The target was a GTP-binding protein from Flavobacterium, possibly only one domain of it.

Target: MIKKDKPDNVVFSSEHGYNASLLPYATSVGAPVIKADDLAGWKGMGLNKVKKEFESKFNELKMQYQDLIEEFQWNELVYNARFSFEPIVGEIYHLYKDADGFDFLSLIGPKEWNKEHIATFRLNSDKKWILIN

Starting nanobody, with residues in both chains numbered sequentially: EVQLAESGGGLVEPGGSLRLSCAASGRTSDIYLMGWGRQAPGKQRELVATITEGGAIEYVDSVKGRFTISRDNAKNTVYLQMNSLKPEDTAVYYCNALDYDDVLSDDRSWGQGTQVTVSS

Modelled complex:
């Protein structure tokens, strides 16, 4: 949904008794009516506060979604990689790129040979590959 | 700090077999993997085989089907059974170990080595 910027000149000037059953000035019926621009300012401030909270929560969800997609992409990459063994839960494996352009998985660490290291993973009990570097 | 002691090297004819052993001592409670590397004269040291505490195993292609690595976690000892030995297997064989804390750095401890010579 499209959101429009609002001028943020509103000063919150009205005061409400939070415990409404015990308001100290219940007899203020004859007091001046809150002007329309004072009420518009209050509504503007309220909406802006709600908007900021909603934007913050939306950004959190967006980041969580991006993390989920990235995690799935890593797992897809590992499961499409070449290996002729069944990986063992809890073990650490390294993903490499071969000169032929396909990826492969190995226990051999990046210092032990001159293969192009992509990332390192641990296999968890749900068959998910957890990036550790 | 982990200390590694290799044994079992020697002279053997082509087609023969040898069994290497490597015992770890010192701070052994955090050893994640143990393995073997070898260095032939004038060449860089190369990894041969590796085995994790959980039993995951990998060999380099040149030894697949001929060498078998195994591990006794209670004794902190790794073994390399070398069968169908070839002259090109002639090298000093080094035991190695990797602590769980060093997996990302891949900073292994290495033994002093044991000579294996395959010659007719």
């Amino acid at each position: 949904m499209i959101k429009k910027d609002k001028p943020d000149n509103v000063v919150f000037s009205s005061e409400h008794g939070y415990n409404a059953s015990l308001l100290p000035y219940a007899t203020s019926v004859g007091a001046p009516v809150i002007k329309a621009d004072d009420l518009a300012g209050w509504k503007g401030m309220g909406l802006n506060k709600v908007k900021k909270e909603f934007e913050s929560k939306f950004n959190e969800l967006k980041m969580q979604y991006q993390d989920l997609i990235e995690e799935f992409q890593w797992n897809e990459l590992v499961y499409n990689a070449r290996f002729s063994f069944e990986p063992i839960v809890g073990e650490i494996y390294h993903l490499y790129k071969d000169a032929d352009g396909f990826d492969f998985l190995s226990l051999i660490g990046p210092k032990e040979w001159n293969k192009e290291h992509i990332a390192t993973f641990r296999l968890n009990s749900d068959k998910k590959w957890i990036l550790i570097n | 700090e982990v200390q590694l002691a290799e044994s079992g090297g020697g002279l053997v004819e082509p087609g023969g077999s040898l069994r290497l052993s490597c015992a770890a001592s010192g701070r052994t409670s955090d050893i994640y993997l143990m393995g073997w590397g070898r260095q032939a004269p004038g060449k860089q040291r190369e990894l041969v085989a590796t085995i994790t505490e959980g039993g995951a195993i990998e060999y380099v292609d040149s030894v697949k089907g001929r060498f078998t690595i195994s591990r006794d976690n209670a004794k902190n000892t790794v073994y390399l059974q070398m069968n169908s030995l070839k002259p090109e297997d002639t090298a000093v064989y080094y035991c190695n170990a990797l602590d769980y804390d060093d997996v990302l750095s891949d900073d292994r401890s290495w033994g002093q080595g044991t000579q294996v010579t395959v010659s007719s």

Everything reported here about structure and binding was computed; nothing was measured.

Here p.Arg108Thr was examined, and binding to the target was predicted to be diminished by it. Arg108 sat in CDR3, where it packed on the target's Glu112 and formed a salt bridge with it. The model could not place the threonine with any confidence. Threonine is uncharged, so the likeliest reason was the loss of a positive charge facing a negative one. The starting design remained the parent.

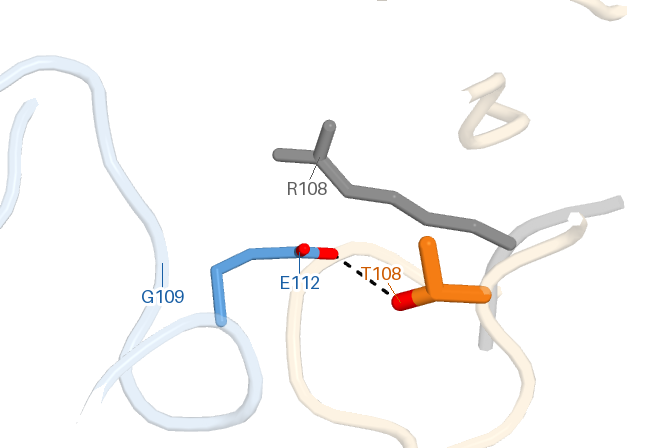
Close-up of p.Arg108Thr, with the old side chain in gray, the new one in orange and the target's Gly109 and Glu112 in blue. These views use one predicted model apiece and draw its polar contacts as dashes; some don't hold up in repeat predictions, and the text doesn't count them.

Affinity after p.Ser105Leu was predicted to stand below that of the parent. Ser105, also in CDR3, made a hydrogen bond through its own backbone to the target's Lys111. With leucine there, the position no longer had a reliably modelled placement. A bulky, nonpolar side chain probably suited the surroundings of a charged lysine poorly. The mutation was not kept.

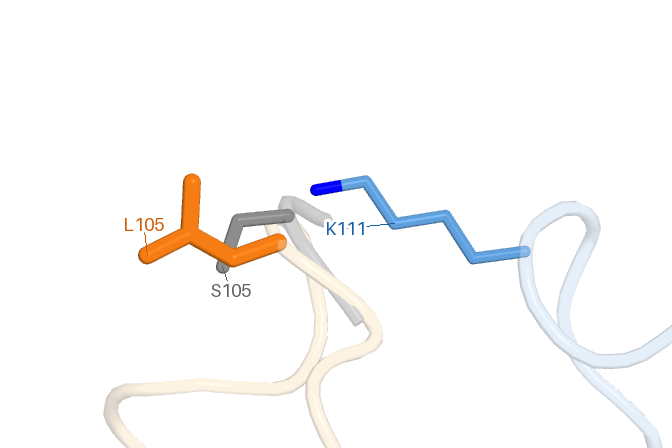
Close-up of p.Ser105Leu beside the target's Lys111.

The grip of the p.Val103Ala variant on the target was predicted neither to tighten nor to loosen. In the parent, the CDR3 residue Val103 packed on the target's Ile92; the smaller alanine hardly reached it. The binder's Leu104 now packed on Ile92, which may have made up for the loss. Elsewhere, the binder's Tyr32 lost a hydrogen bond to Glu91, Ala56 its packing on Glu91, and Glu58 its packing on Ile108. With no predicted gain, the parent was unchanged.

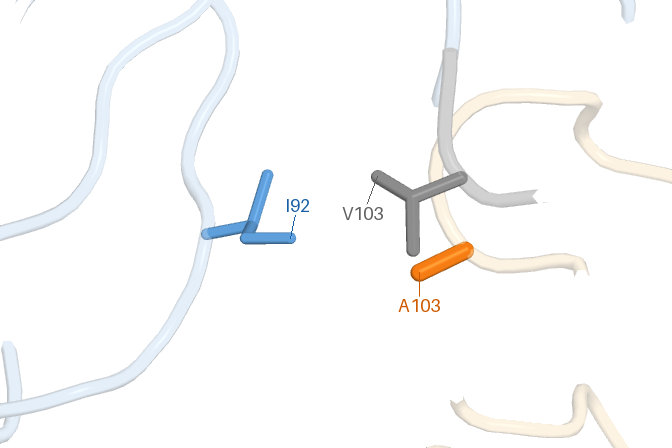
Close-up of p.Val103Ala beside the target's Ile92.

With the p.Ser105Gln variant in place, the binder was predicted to bind the target as before. This design returned to CDR3 position 105 with a longer side chain that was still polar. The backbone hydrogen bond to the target's Lys111 persisted. Since that bond does not involve the side chain, its survival fits the unchanged prediction. Serine stayed in the parent.

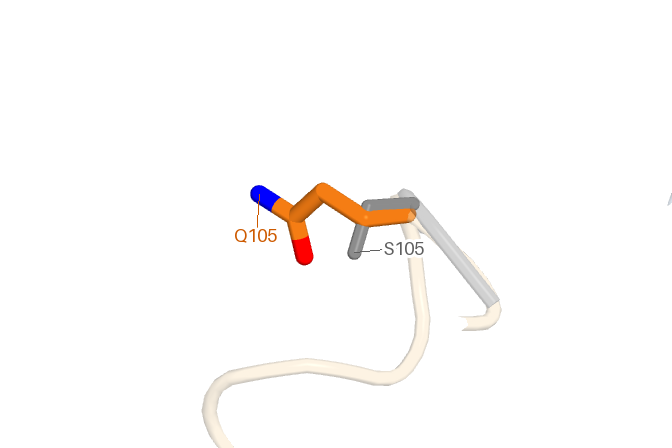
Close-up of p.Ser105Gln, with no target residue close enough to be drawn.

Bearing the p.Gly55Asn substitution, the binder was predicted to bind the target with unchanged strength. Gly55 lay in CDR2, at the margin of the contact with the target's Ile88 and Glu91. Asparagine touched the same two residues just as lightly. The added polar group apparently found no substantial new partner. The parent kept its glycine.

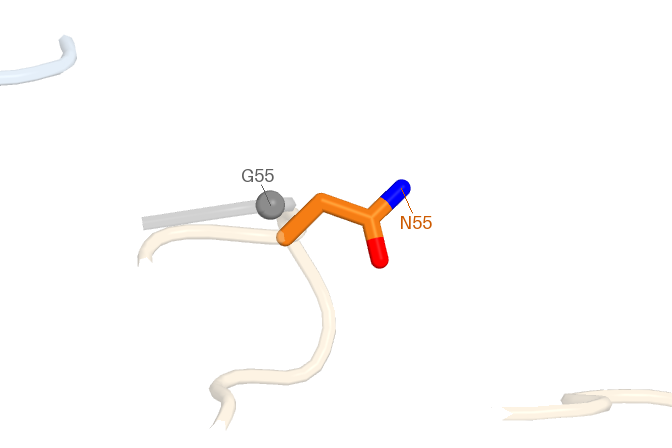
Close-up of p.Gly55Asn, with no target residue close enough to be drawn.

Per the model, p.Gly54Leu probably lowered affinity for the target. Gly54, next to Gly55 in CDR2, made only slight contact with the target's Ile88 and Glu91. The leucine had no dependable modelled position. One plausible reason is that its nonpolar bulk was poorly suited to a place beside the charged Glu91. The design was set aside.

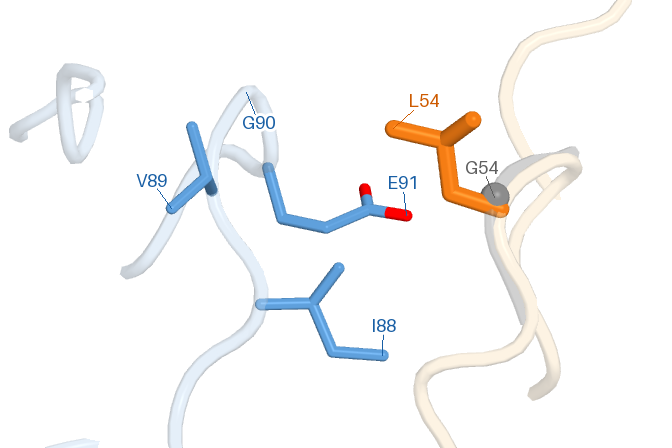
Close-up of p.Gly54Leu near the target's Ile88, Val89, Gly90 and Glu91.

Here p.Asp106Gly was examined, and binding to the target was predicted to be enhanced by it. Asp106, in CDR3, packed on the target's Gly109, Lys111 and Glu112, and its side chain hydrogen-bonded to the backbone of Lys111. It also placed a negative charge close to that of Glu112. Glycine kept only a light touch on Glu112. Contacts were lost elsewhere too: the binder's Glu58 on Ile108, Leu104 on Ile132, and the Ser105 backbone bond to Lys111. Relief from repulsion between like charges may have outweighed these losses. This design became the new parent.

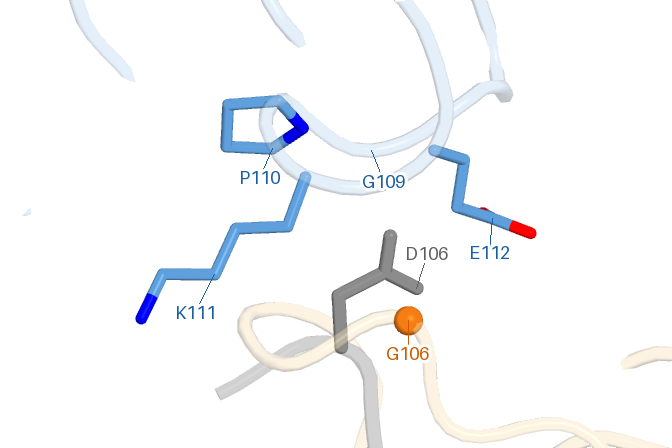
Close-up of p.Asp106Gly near the target's Gly109, Pro110, Lys111 and Glu112.

Affinity after p.Arg108Gly was predicted to stand far below that of the parent. Arg108 still packed on the target's Glu112 and held its salt bridge there. Glycine has no side chain to do either, and the model gave it no trustworthy placement. The large drop fits the loss of both charge and bulk. Arginine was retained.

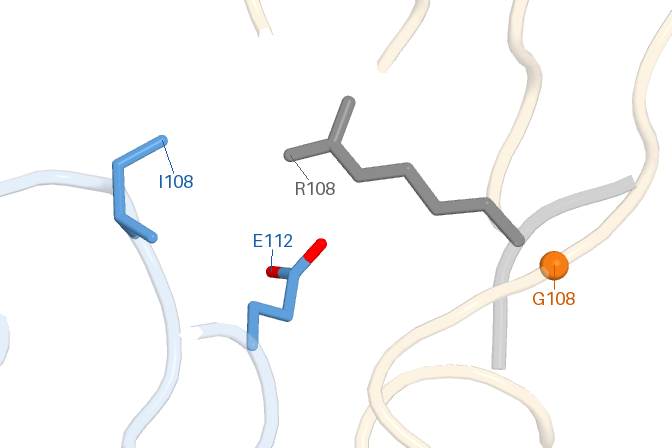
Close-up of p.Arg108Gly near the target's Ile108 and Glu112, with the variant laid onto the earlier design's pose.

The grip of the p.Arg108Phe variant on the target was predicted to loosen. Phenylalanine still packed on the target's Glu112 but, being uncharged, could not form the salt bridge. The binder's Glu58 gained packing on Ile108 and Ser105 regained its backbone hydrogen bond to Lys111, while Leu47 lost its packing on Ile108. Bulk alone, it seems, did not replace the positive charge. The parent stood.

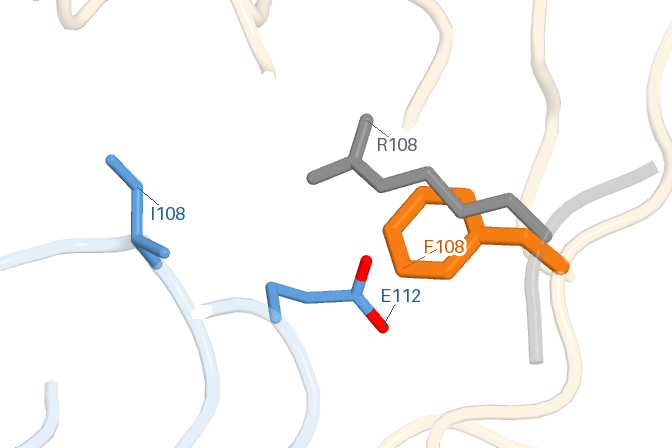
Close-up of p.Arg108Phe near the target's Ile108 and Glu112.

With the p.Gly54Ser variant in place, the binder was predicted to bind the target more loosely. In the current parent, the backbone of Gly54 in CDR2 hydrogen-bonded to the target's Glu91. Serine bonded to Glu91 through its side chain instead, and the binder's Thr50 lost its packing on Leu107. That lost packing may have contributed, but the contacts do not fully explain the result. Glycine remained in the parent.

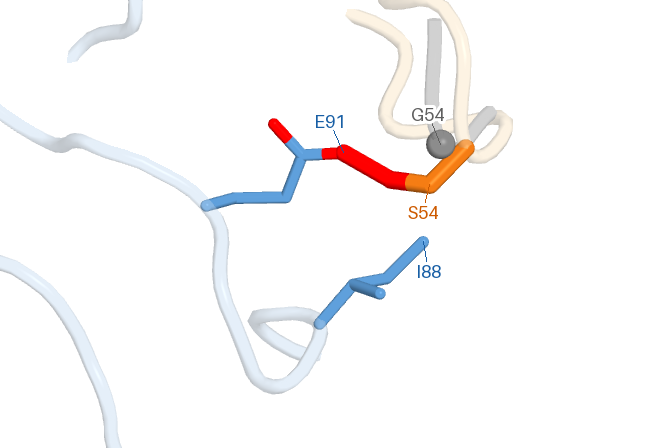
Close-up of p.Gly54Ser near the target's Ile88 and Glu91.

Bearing the p.Leu104Met substitution, the binder was predicted to bind the target more strongly. Leu104, in CDR3, packed on the target's Thr120. Methionine packed on Thr120 and also on Pro110 and Asn133. Its longer, flexible nonpolar side chain probably allowed the wider contact. The mutation was carried forward in a new parent.

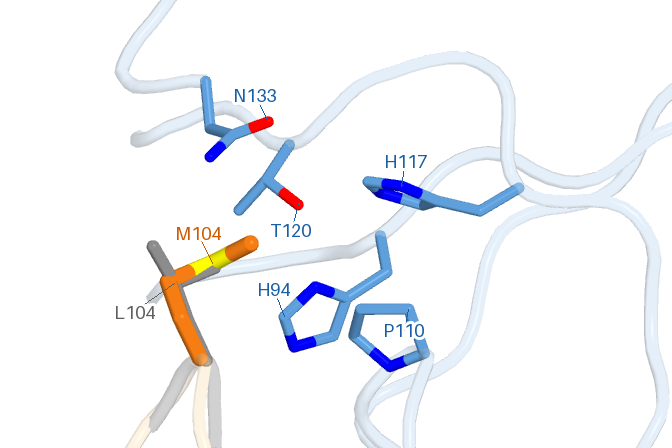
Close-up of p.Leu104Met near the target's His94, Pro110, His117, Thr120 and Asn133.

Per the model, p.Ala56Val probably boosted affinity for the target. Ala56, in CDR2, packed on the target's Glu91 and Leu107. Valine kept Leu107, gave up Glu91, and reached Phe85 and Ile88. The binder's Tyr32 lost its hydrogen bond to Glu91, and Met104 its packing on Pro110. Larger nonpolar contact with nonpolar neighbors likely more than compensated. Valine joined the parent.

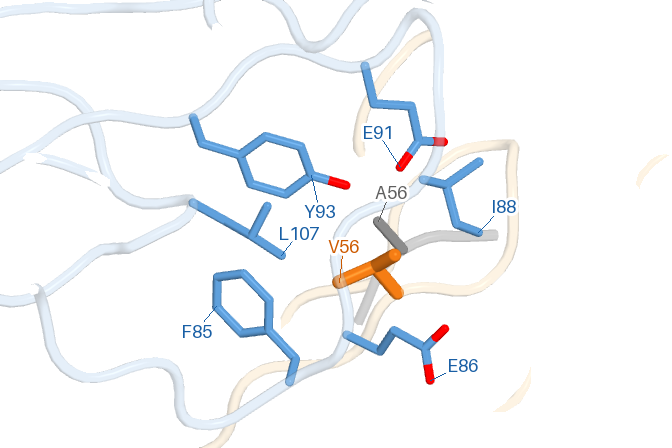
Close-up of p.Ala56Val near the target's Phe85, Glu86, Ile88, Glu91, Tyr93 and Leu107.

Here p.Met104Leu was examined, and binding to the target was predicted to be greatly diminished by it. This design put leucine back at CDR3 position 104. Methionine packed on the target's Thr120 in this parent; leucine packed on both Thr120 and Asn133. The binder's Glu58, however, lost its packing on Leu107. The local contacts do not account for so large a drop, though its direction agrees with the earlier exchange at this position. Methionine was kept.

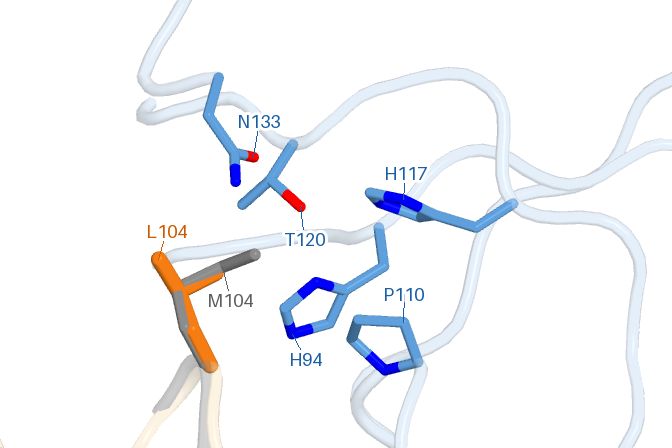
Close-up of p.Met104Leu near the target's His94, Pro110, His117, Thr120 and Asn133.

Affinity after p.Thr50Pro was predicted to stand above that of the parent. Thr50, in CDR2, packed on the target's Leu107, and proline did the same. Elsewhere, the binder's Glu58 gained packing on Phe85 and Met104 regained its packing on Pro110. Proline, less polar than threonine, may simply have been the better match for leucine. The variant became the parent.

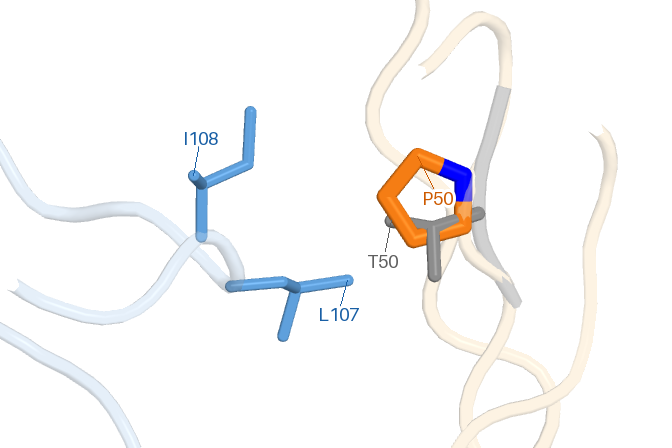
Close-up of p.Thr50Pro near the target's Leu107 and Ile108.

The grip of the p.Thr52Asn variant on the target was predicted to loosen. Thr52, in CDR2, packed on the target's Glu91 and Leu107 and hydrogen-bonded to Glu91. Asparagine kept the packing but bonded to Tyr93 instead. Around it, the binder's Leu33 gained packing on Leu107 and Tyr100 a hydrogen bond to Glu91. Against that, Tyr32 lost its packing on Glu91, Pro50 its packing on Leu107, and Gly54 its backbone bond to Glu91. The binder's Glu53 also came close to Glu91, and this pairing of like charges may have added to the cost. Threonine stayed.

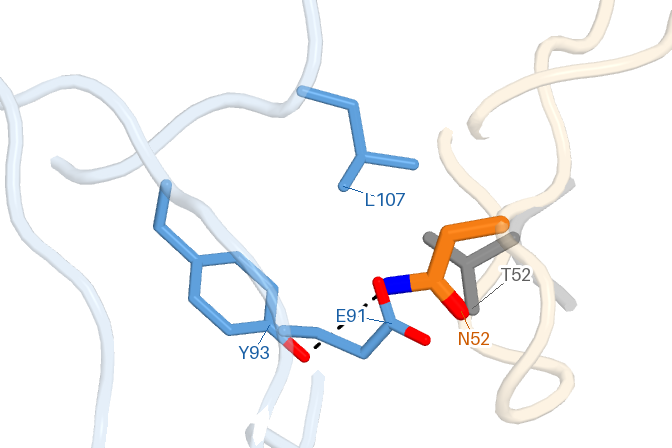
Close-up of p.Thr52Asn near the target's Glu91, Tyr93 and Leu107.

With the p.Tyr32Phe variant in place, the binder was predicted to bind the target as before. Tyr32, in CDR1, packed on the target's Glu91 and Ile92, and its side chain hydrogen-bonded to the backbone of Ile92. Phenylalanine lost that bond but kept all the packing. The aromatic ring therefore seems to have mattered more than the hydroxyl. The parent was left as it was.

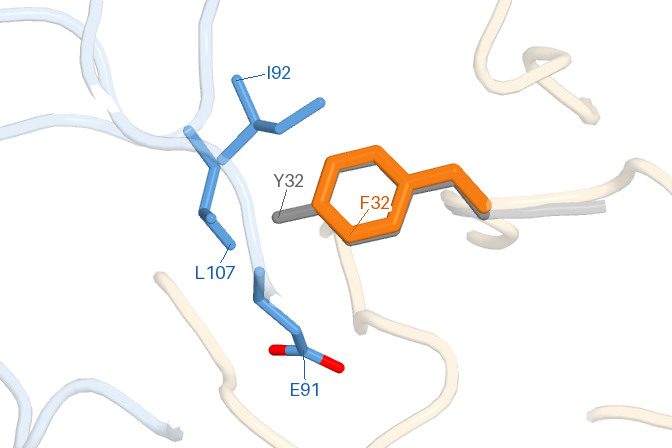
Close-up of p.Tyr32Phe near the target's Glu91, Ile92 and Leu107.

Bearing the p.Glu58Ser substitution, the binder was predicted to bind the target far less strongly. Glu58, in CDR2, packed on the target's Phe85, Ser106 and Leu107. Its side chain also hydrogen-bonded to Ser106 and to the backbone of Leu107. The model could not settle the serine in a convincing position. A shorter side chain probably could not sustain so many contacts. Glutamate was retained.

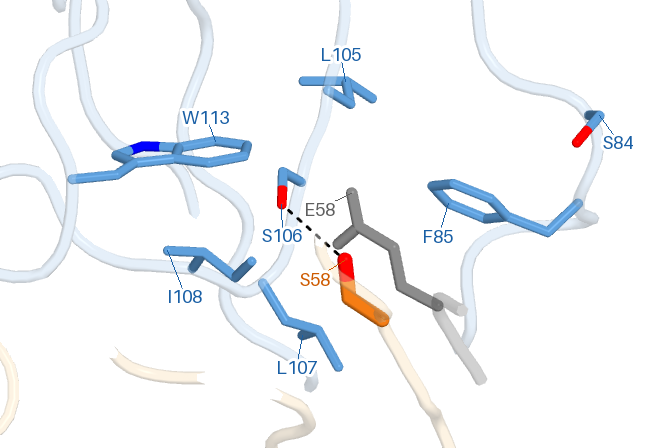
Close-up of p.Glu58Ser near the target's Ser84, Phe85, Leu105, Ser106, Leu107, Ile108 and Trp113.

Per the model, p.Tyr32Leu probably lowered affinity for the target. At this CDR1 position, leucine held no lasting contact with the target, losing both the packing on Glu91 and Ile92 and the hydrogen bond to the backbone of Ile92. The binder's Leu33 gained packing on Leu107, and Tyr100 on Ile92, evidently without compensating. Leucine is nonpolar but lacks an aromatic ring, which is consistent with the result for phenylalanine. The parent was not replaced.

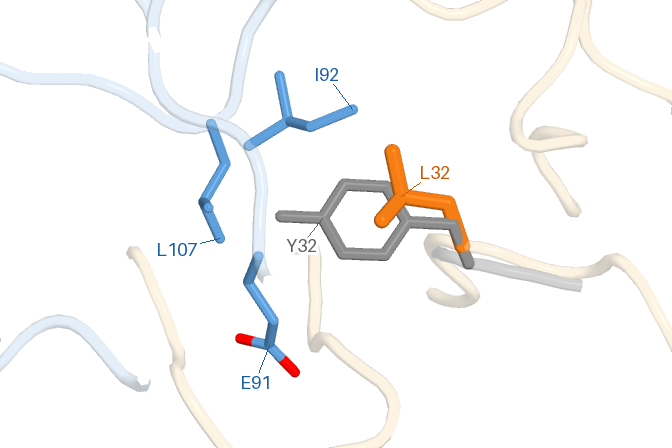
Close-up of p.Tyr32Leu near the target's Glu91, Ile92 and Leu107.

The best design was therefore the parent carrying p.Asp106Gly, p.Leu104Met, p.Ala56Val and p.Thr50Pro, predicted to bind far more strongly than the starting nanobody.

Best design: EVQLAESGGGLVEPGGSLRLSCAASGRTSDIYLMGWGRQAPGKQRELVAPITEGGVIEYVDSVKGRFTISRDNAKNTVYLQMNSLKPEDTAVYYCNALDYDDVMSGDRSWGQGTQVTVSS

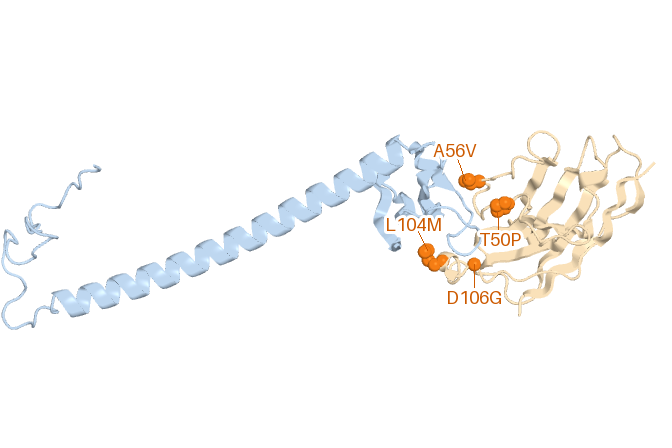
The whole final complex, with the target in pale blue, the binder in pale orange and the side chains that differ from the start shown as orange spheres.

For this target, the predictions favor a binder with a positive charge at position 108, facing the target's Glu112: threonine, glycine and phenylalanine all fell short of arginine. They also favor glutamate at 58, where its side chain can hydrogen-bond to Ser106 and the backbone of Leu107, although only serine was tried against it. Position 32 calls for an aromatic ring over Glu91 and Ile92; the hydroxyl appears dispensable.

Nonpolar side chains suit the positions near Leu107, with valine favored over alanine at 56 and proline over threonine at 50. Methionine was favored over leucine at 104 in both directions of exchange, though the contacts explain this only in part. At 52, threonine was preferred to asparagine.

The predictions advise against an acidic residue at 106, close to Glu112, and against replacing Gly54 with leucine or serine. Leucine at 105 is also best avoided, while serine and glutamine scarcely differed there. Positions 55 and 103 tolerated the single change tried at each, so they seem less promising places to seek improvement.